# Designing a minibinder against an HTH LytTR-type domain

The target is an HTH LytTR-type domain-containing protein from Cytophagales.

Target sequence: MNHFSLSQHPGVHIGAHTRVQITEIVYCEGDRNYTHVHFVRRPKLTLSVTMRVLHERLGEQGFLRISRSAVVNLDYIAHYDSRQVILRNGLALPIARRRRKQVQSALESIF

Starting minibinder: QSNAIFFKDFFGKRYIFRDVEAARRARRENERRHREALRRGLGTVEEYEMEMRHFDTIEEILRRR

Predicted starting complex, target first:
């Protein structure tokens, strides 16, 4: 159970003059030249920034890139194995084959 | 180890499952804890149902191996 105070700091700038609290973000999805930010309680936001830039803005300590098309908030991972991550809302996201070892290492330090 | 499922439940308890029977034992304990939390006003039906869906998914993955 998370007891974060959402008013604790001003949030993270993610693009298009938009600031959000990192606790609101579930994962980010890459789609060609766009990145979709998926939230816990509000509609997704589509940005023209790259996944790399967005991941840097969010802070790499709380977010993990699991494939070319997905960066996930570590707080929202329910379970995982060598091939996929399942989020707390039930969404299954595959882990890129070439990233499996580094993703497993990162998750073992958390789980 | 590569076939294991790593799970952290709603209560923060950590599991490593290598077969479906281990997951079923954990599910029964988790169900008891969710029922207790609901009786005490410390949980919601939605949290319980989502956690049971996670166990459903975990058991299906393990069954196919």
């Amino acid at each position: 159970m998370n007891h974060f105070s959402l008013s604790q700091h001003p949030g993270v700038h993610i693009g298009a003059h938009t600031r959000v609290q990192i606790t609101e973000i579930v994962y980010c999805e890459g789609d060609r030249n766009y990145t979709h930010v998926h939230f816990v309680r509000r509609p997704k936001l589509t940005l023209s920034v790259t996944m790399r830039v967005l991941h840097e803005r969010l802070g790499e300590q709380g977010f993990l890139r699991i494939s070319r098309s997905a960066v996930v908030n570590l707080d929202y991972i329910a379970h995982y194995d060598s091939r996929q991550v399942i989020l707390r809302n039930g969404l299954a996201l595959p882990i890129a084959r070439r990233r499996r070892k580094q993703v497993q290492s990162a998750l073992e330090s958390i789980f | 180890q590569s076939n294991a499922i790593f799970f952290k439940d709603f209560f923060g308890k950590r599991y490593i499952f290598r077969d479906v029977e281990a997951a079923r034992r954990a599910r029964r304990e988790n169900e008891r804890r969710h029922r207790e939390a609901l009786r005490r006003g410390l949980g919601t039906v939605e949290e319980y149902e989502m956690e049971m869906r996670h166990f459903d998914t975990i058991e299906e993955i393990l069954r196919r191996r």

Every structure and binding verdict here is a prediction drawn from a modeled interface, not a measurement.

## Trial 1

Q: In the binder's first strand, K8 makes a backbone hydrogen bond with target A78 and rests against F111. What does K8A do?

A: Predicted affinity is lower, so the starting design remains the baseline. Alanine keeps both contacts and adds a backbone hydrogen bond to target R88, which suggests that lysine's length or charge contributes something more.

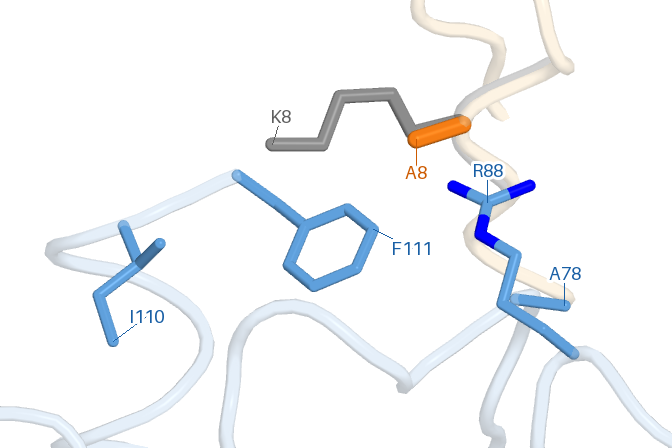
K8A, with the old side chain gray, the new one orange, and target A78, R88, I110 and F111 blue. Dashes in these pictures mark polar contacts in a single prediction; the text counts only contacts that most of the models share.

## Trial 2

Q: Binder I5, in the same strand, lies against target H79. How does I5E fare?

A: It is expected to be a much weaker binder, and no reliable bound arrangement emerges. A charged carboxylate is probably a poor substitute for a branched hydrocarbon against the histidine ring.

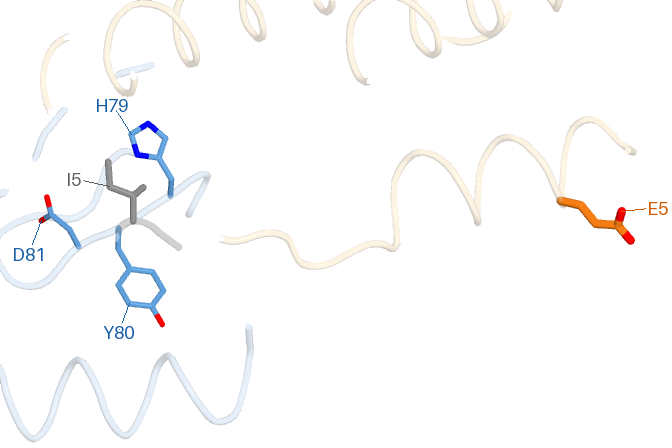
I5E laid onto the baseline's pose, with target H79, Y80 and D81.

## Trial 3

Q: I61, in the binder's second helix, only grazes target H79, D81 and Q84. What follows from I61V?

A: Predicted affinity is far lower, and the binder's placement becomes uncertain. Such faint contacts do not explain why removing one carbon costs so much.

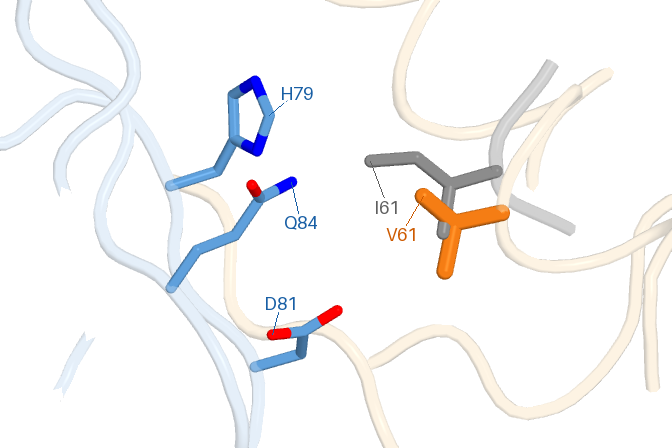
I61V with target H79, D81 and Q84.

## Trial 4

Q: Binder A4 sits in a loop, just brushing target Y80 and D81. What is the effect of A4E?

A: Predicted affinity is about the same, and the change is not kept. Glutamate makes the same marginal contacts, so it may point mostly into solvent.

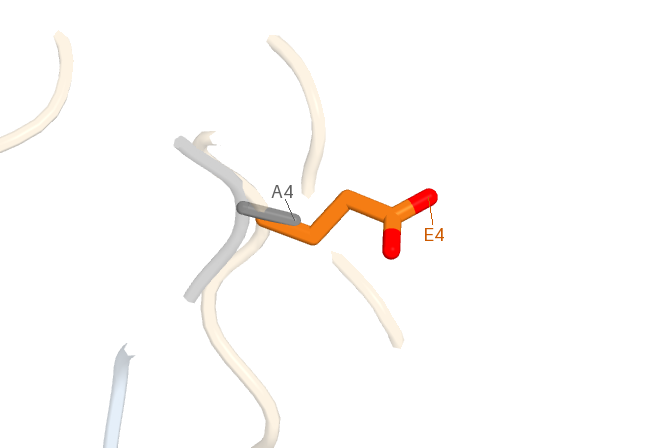
A4E, with no target residue close enough to draw.

## Trial 5

Q: F7, in the binder's first strand, presses against target A78 and H79. What happens with F7W?

A: The variant is expected to be a far weaker binder and cannot be placed with confidence. The larger indole ring may not fit the space that phenylalanine occupies.

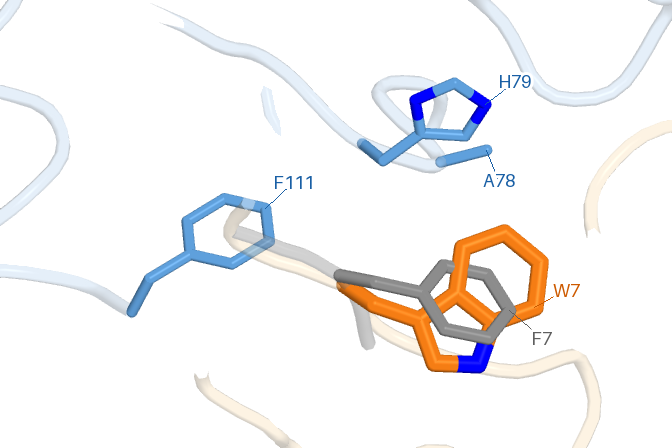
F7W with target A78, H79 and F111.

## Trial 6

Q: The binder's loop residue A4 hardly reaches target Y80 and D81. How does the more hydrophobic A4V compare?

A: Predicted affinity is essentially unchanged, and alanine stays. Valine also only skims those residues. With glutamate and valine both tolerated, this side chain seems to contribute little.

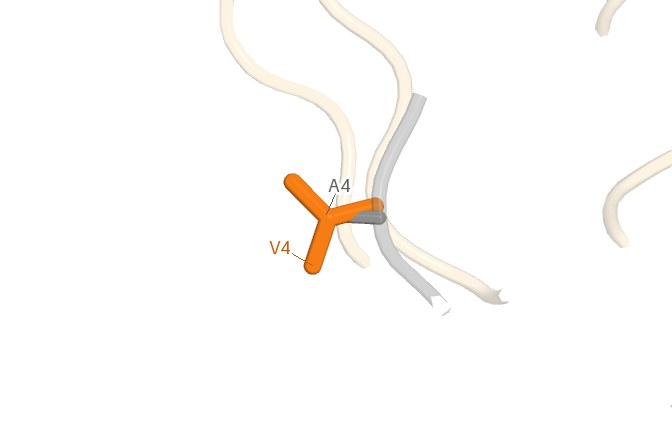
A4V, with no target residue near enough to show.

## Trial 7

Q: Binder strand residue I5 and helix residue T57 touch target H79, while binder F6 lies against target Y80 and hydrogen-bonds with it, backbone to backbone. What do I5P, F6I and T57S do together?

A: Predicted affinity is much lower, with no dependable pose. Proline tends to disrupt strands and is a plausible cause, but this trial cannot separate the three changes.

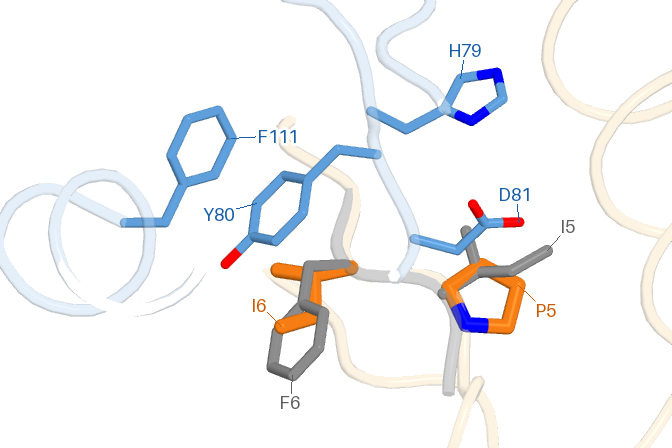
F6I and I5P with target H79, Y80, D81 and F111.

## Trial 8

Q: Binder I5 and the second helix's I58 both meet target H79, and binder K8 contacts target A78 and F111. How does the combination of I5M, K8R and I58F fare?

A: It is expected to be a much weaker binder, and its contacts cannot be read reliably. Reshaping two side chains around target H79 may crowd that residue, though no single change can be blamed.

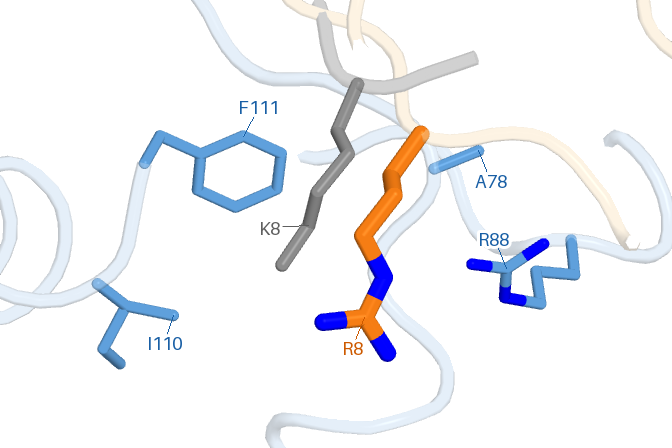
K8R with target A78, R88, I110 and F111.

## Trial 9

Q: Binder F6 pairs its backbone with target Y80 and leans against that residue. What does F6L do alone?

A: Predicted affinity is far lower, and no convincing complex forms in the model. Leucine is also hydrophobic, so side-chain shape or suitability for a strand probably matters here.

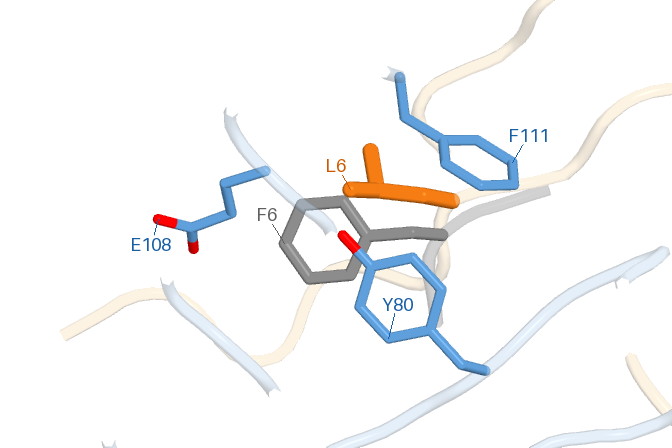
F6L with target Y80, E108 and F111.

## Trial 10

Q: D9, in the binder's first strand, makes only glancing contact with target R88. What comes of D9Y?

A: A much weaker binder is expected, with no trustworthy pose. Losing a negative charge near the arginine could contribute, but the slight contact does not explain the size of the effect.

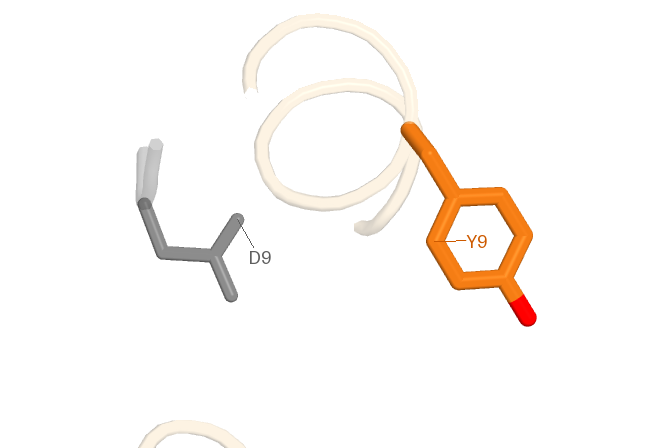
D9Y laid onto the baseline's pose, with no target residue close enough to draw.

## Trial 11

Q: On the binder, F6 pairs with target Y80, K8 meets target A78 and F111, and I58 touches target H79. What is the result of F6Y, K8L and I58N?

A: Predicted affinity is much lower, and the binding mode is unresolved. The changes add polar groups at two hydrophobic contacts and remove a positive charge, any of which might be responsible.

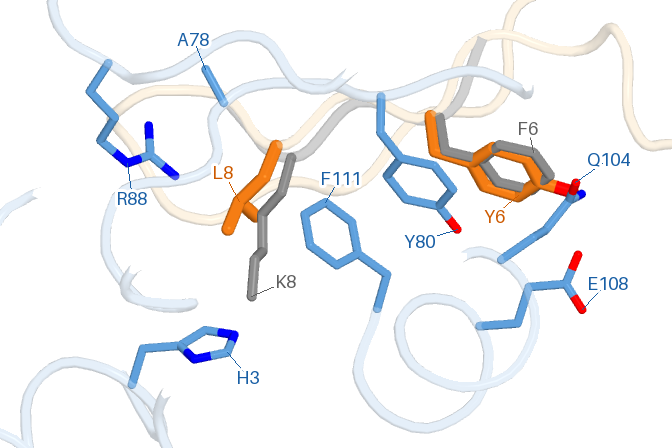
F6Y and K8L with target residues including A78, Y80, R88 and F111.

## Trial 12

Q: Binder K8 pairs its backbone with target A78 and sits against F111. What does K8R do by itself?

A: Predicted affinity is higher, and this variant becomes the baseline. Arginine keeps both contacts and adds a hydrogen bond to the backbone of target L74. Its long reach and guanidinium group seem to outweigh two costs: it lies near the like-charged target R88, and binder R14 loses its hydrogen bond to the backbone of target F111.

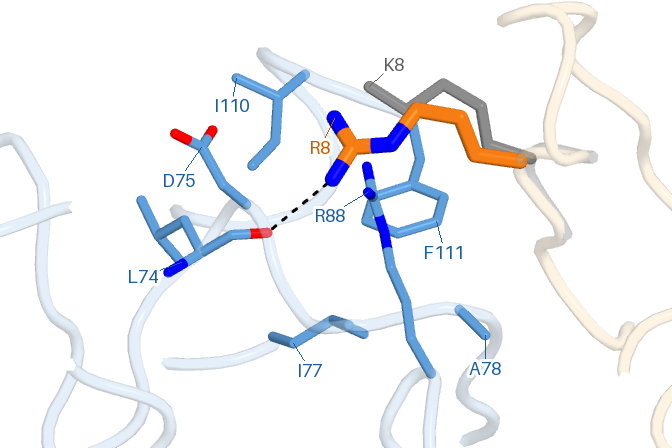
K8R with target residues including L74, A78, R88 and F111.

## Trial 13

Q: Binder F7 touches target H79, and binder R8 contacts target L74, A78 and F111. H54, in the binder's second helix, lies against target A78, H79 and R88 and hydrogen-bonds to R88's backbone. How do F7I, R8K and H54Y fare together?

A: The variant is expected to be a far weaker binder than the baseline, and its position is uncertain. R8K undoes the previous gain, while the other changes may disturb packing around target H79. Their separate shares are unknown.

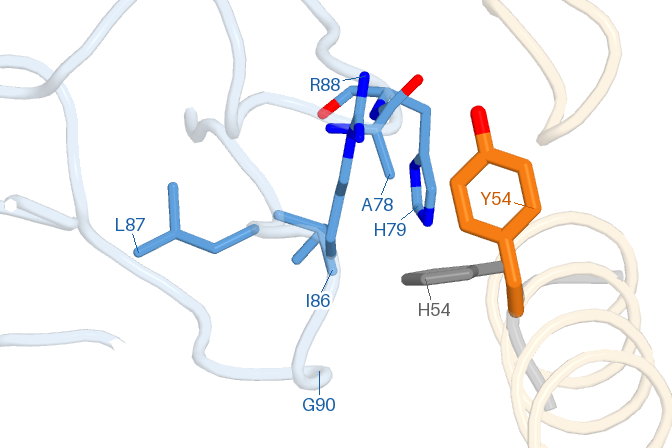
H54Y laid onto the baseline's pose, with target residues including A78, H79 and R88.

## Trial 14

Q: Binder A4 skims target Y80 and D81, while binder I5 and I58 rest on target H79. What do A4G, I5M and I58T do?

A: They give much lower predicted affinity and no reliable complex. Replacing both isoleucines may loosen the hydrophobic cover over the histidine, and glycine may add flexibility, but neither effect is isolated.

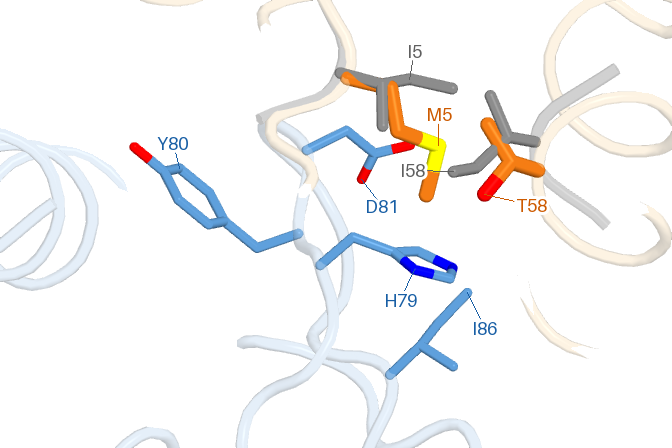
I5M and I58T with target H79, Y80, D81 and I86.

## Trial 15

Q: On the binder, A4 brushes target Y80 and D81, I5 touches target H79, and R8 engages target L74, A78 and F111. What follows from A4T, I5A and R8V?

A: This is expected to be a much weaker binder, with no settled pose. Alanine offers less packing surface and valine cannot make arginine's side-chain hydrogen bonds, so both are plausible contributors.

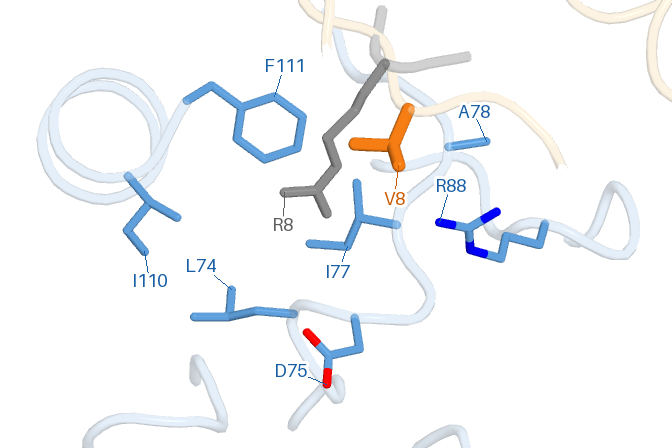
R8V with target residues including L74, A78, R88 and F111.

## Trial 16

Q: In the baseline, binder F6 pairs with the backbone of target Y80 and nestles against Y80 and F111. How does F6W compare?

A: Predicted affinity is far lower. Tryptophan keeps the Y80 contacts but touches target E108 instead of F111, and binder R14 moves its hydrogen bond from the backbone of target I110 to that of F111. The larger ring may fit poorly, though these modest shifts do not fully explain the drop.

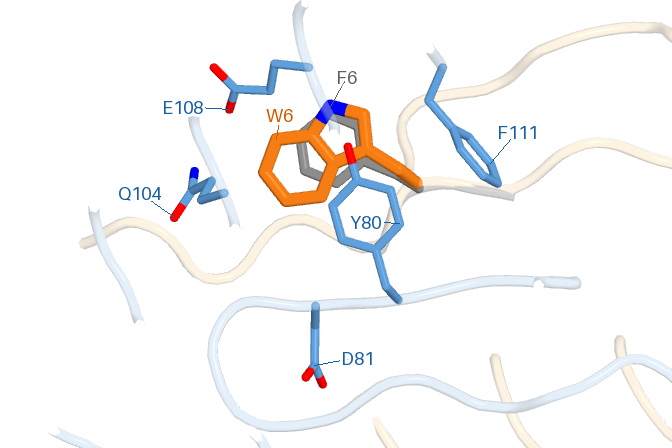
F6W with target Y80, D81, Q104, E108 and F111.

## Trial 17

Q: Binder F7 and I58 lie against target H79, and binder R8 contacts target L74, A78 and F111. What happens with F7G, R8Y and I58V?

A: A weaker binder is expected. G7 only grazes the target, Y8 keeps target A78 and F111 but loses L74, and V58 still meets target H79. The binder shifts, bringing its I5 against target D81, its F17 against target H79 and its E46 into a salt bridge with target R41. Meanwhile, binder F6 leaves target F111, and binder R14 and H54 lose hydrogen bonds to the target backbone. The new contacts apparently compensate only in part.

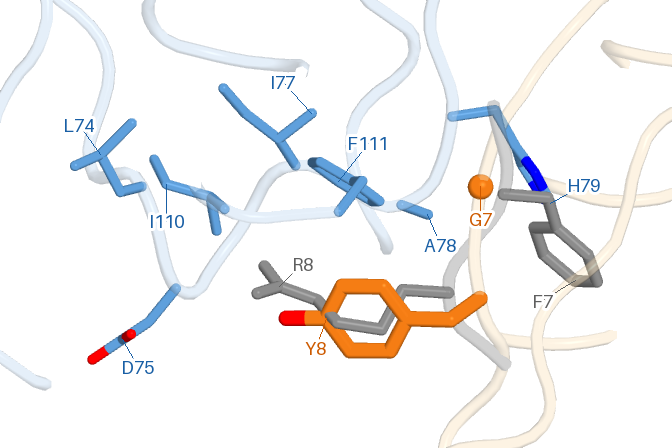
R8Y and F7G with target residues including L74, A78, H79 and F111.

## Trial 18

Q: Binder F6 contacts target Y80 and F111. In the binder's second helix, M50 rests on target R88 and N89, while H54 touches target A78, H79 and R88 and hydrogen-bonds to R88's backbone. What do F6I, M50Q and H54D do together?

A: Predicted affinity is higher, and all three changes enter the baseline. D54 forms a salt bridge with target R88 and still touches A78. Q50 lies against that arginine and hydrogen-bonds to its backbone, and I6 keeps both contacts with target Y80. Binder N3 gains packing against target D81 and hydrogen bonds to S82, although binder R8 loses its bonds to target L74 and A78, and binder R14 its bond to target I110.

Matching the arginine with an acid and an amide is a plausible source of the gain, and branched isoleucine may suit the strand better than leucine does. None of the three changes is tested alone.

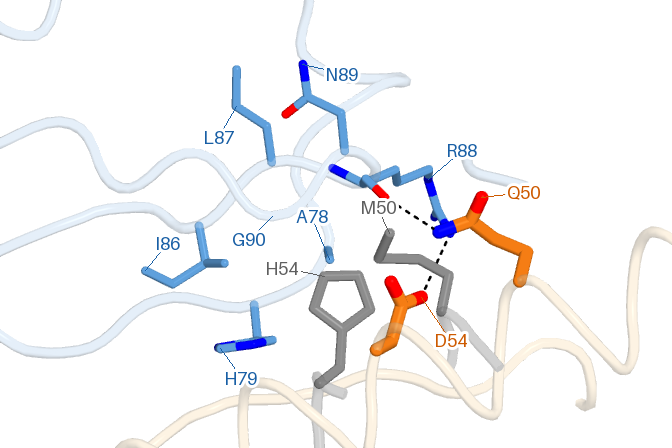
H54D and M50Q with target residues including A78, H79, R88 and N89.

## Trial 19

Q: The binder's strand residue F7 sits against target H79. What is the effect of F7L?

A: Predicted affinity is much lower, with no credible pose, so phenylalanine stays. Every variant that replaces F7 fares worse, which suggests that a flat ring of this size suits the site.

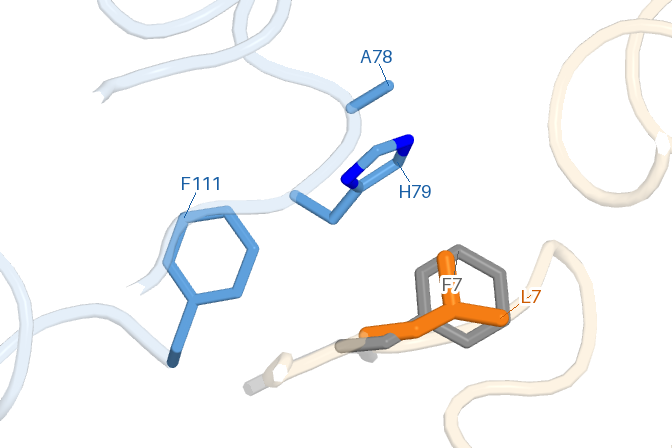
F7L with target A78, H79 and F111.

## The resulting design

The best design comes from trial 18 and carries F6I, K8R, M50Q and H54D. It is expected to be a far stronger binder than the starting design, and its interface is modeled with confidence.

Final sequence: QSNAIIFRDFFGKRYIFRDVEAARRARRENERRHREALRRGLGTVEEYEQEMRDFDTIEEILRRR

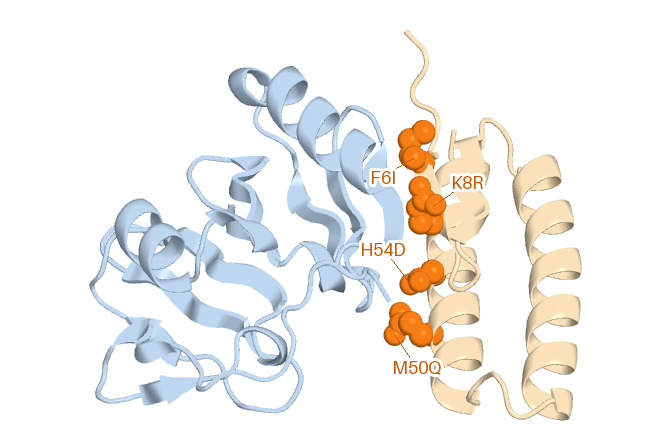
The final complex, with the target pale blue, the binder pale orange and the side chains that differ from the start as orange spheres.

## What this target wants from a binder

The predictions favor a binder strand that pairs with the backbone of target Y80, with hydrophobic side chains around target H79. Binder I5, F7 and I58 supply that packing, while T57 hydrogen-bonds to the histidine and joins I61 against target I86. Binder position 6 accepts phenylalanine, or isoleucine alongside Q50 and D54.

Around this core, they favor complementary polar groups. Arginine is preferred at binder position 8, and in the final model both it and R14 lie against target F111 and hydrogen-bond to its backbone. An amide at binder position 50 and an acid at 54 engage target R88, though they are only tested together. Binder N3 hydrogen-bonds to target S82, and binder R65 forms a salt bridge with target D81.

In the binder, the predictions disfavor glutamate at position 5, leucine or tryptophan at 6 or 7, and alanine at 8. Light contact does not guarantee freedom to change a residue: position 4 tolerates glutamate and valine, yet D9Y and I61V each sharply lower predicted affinity.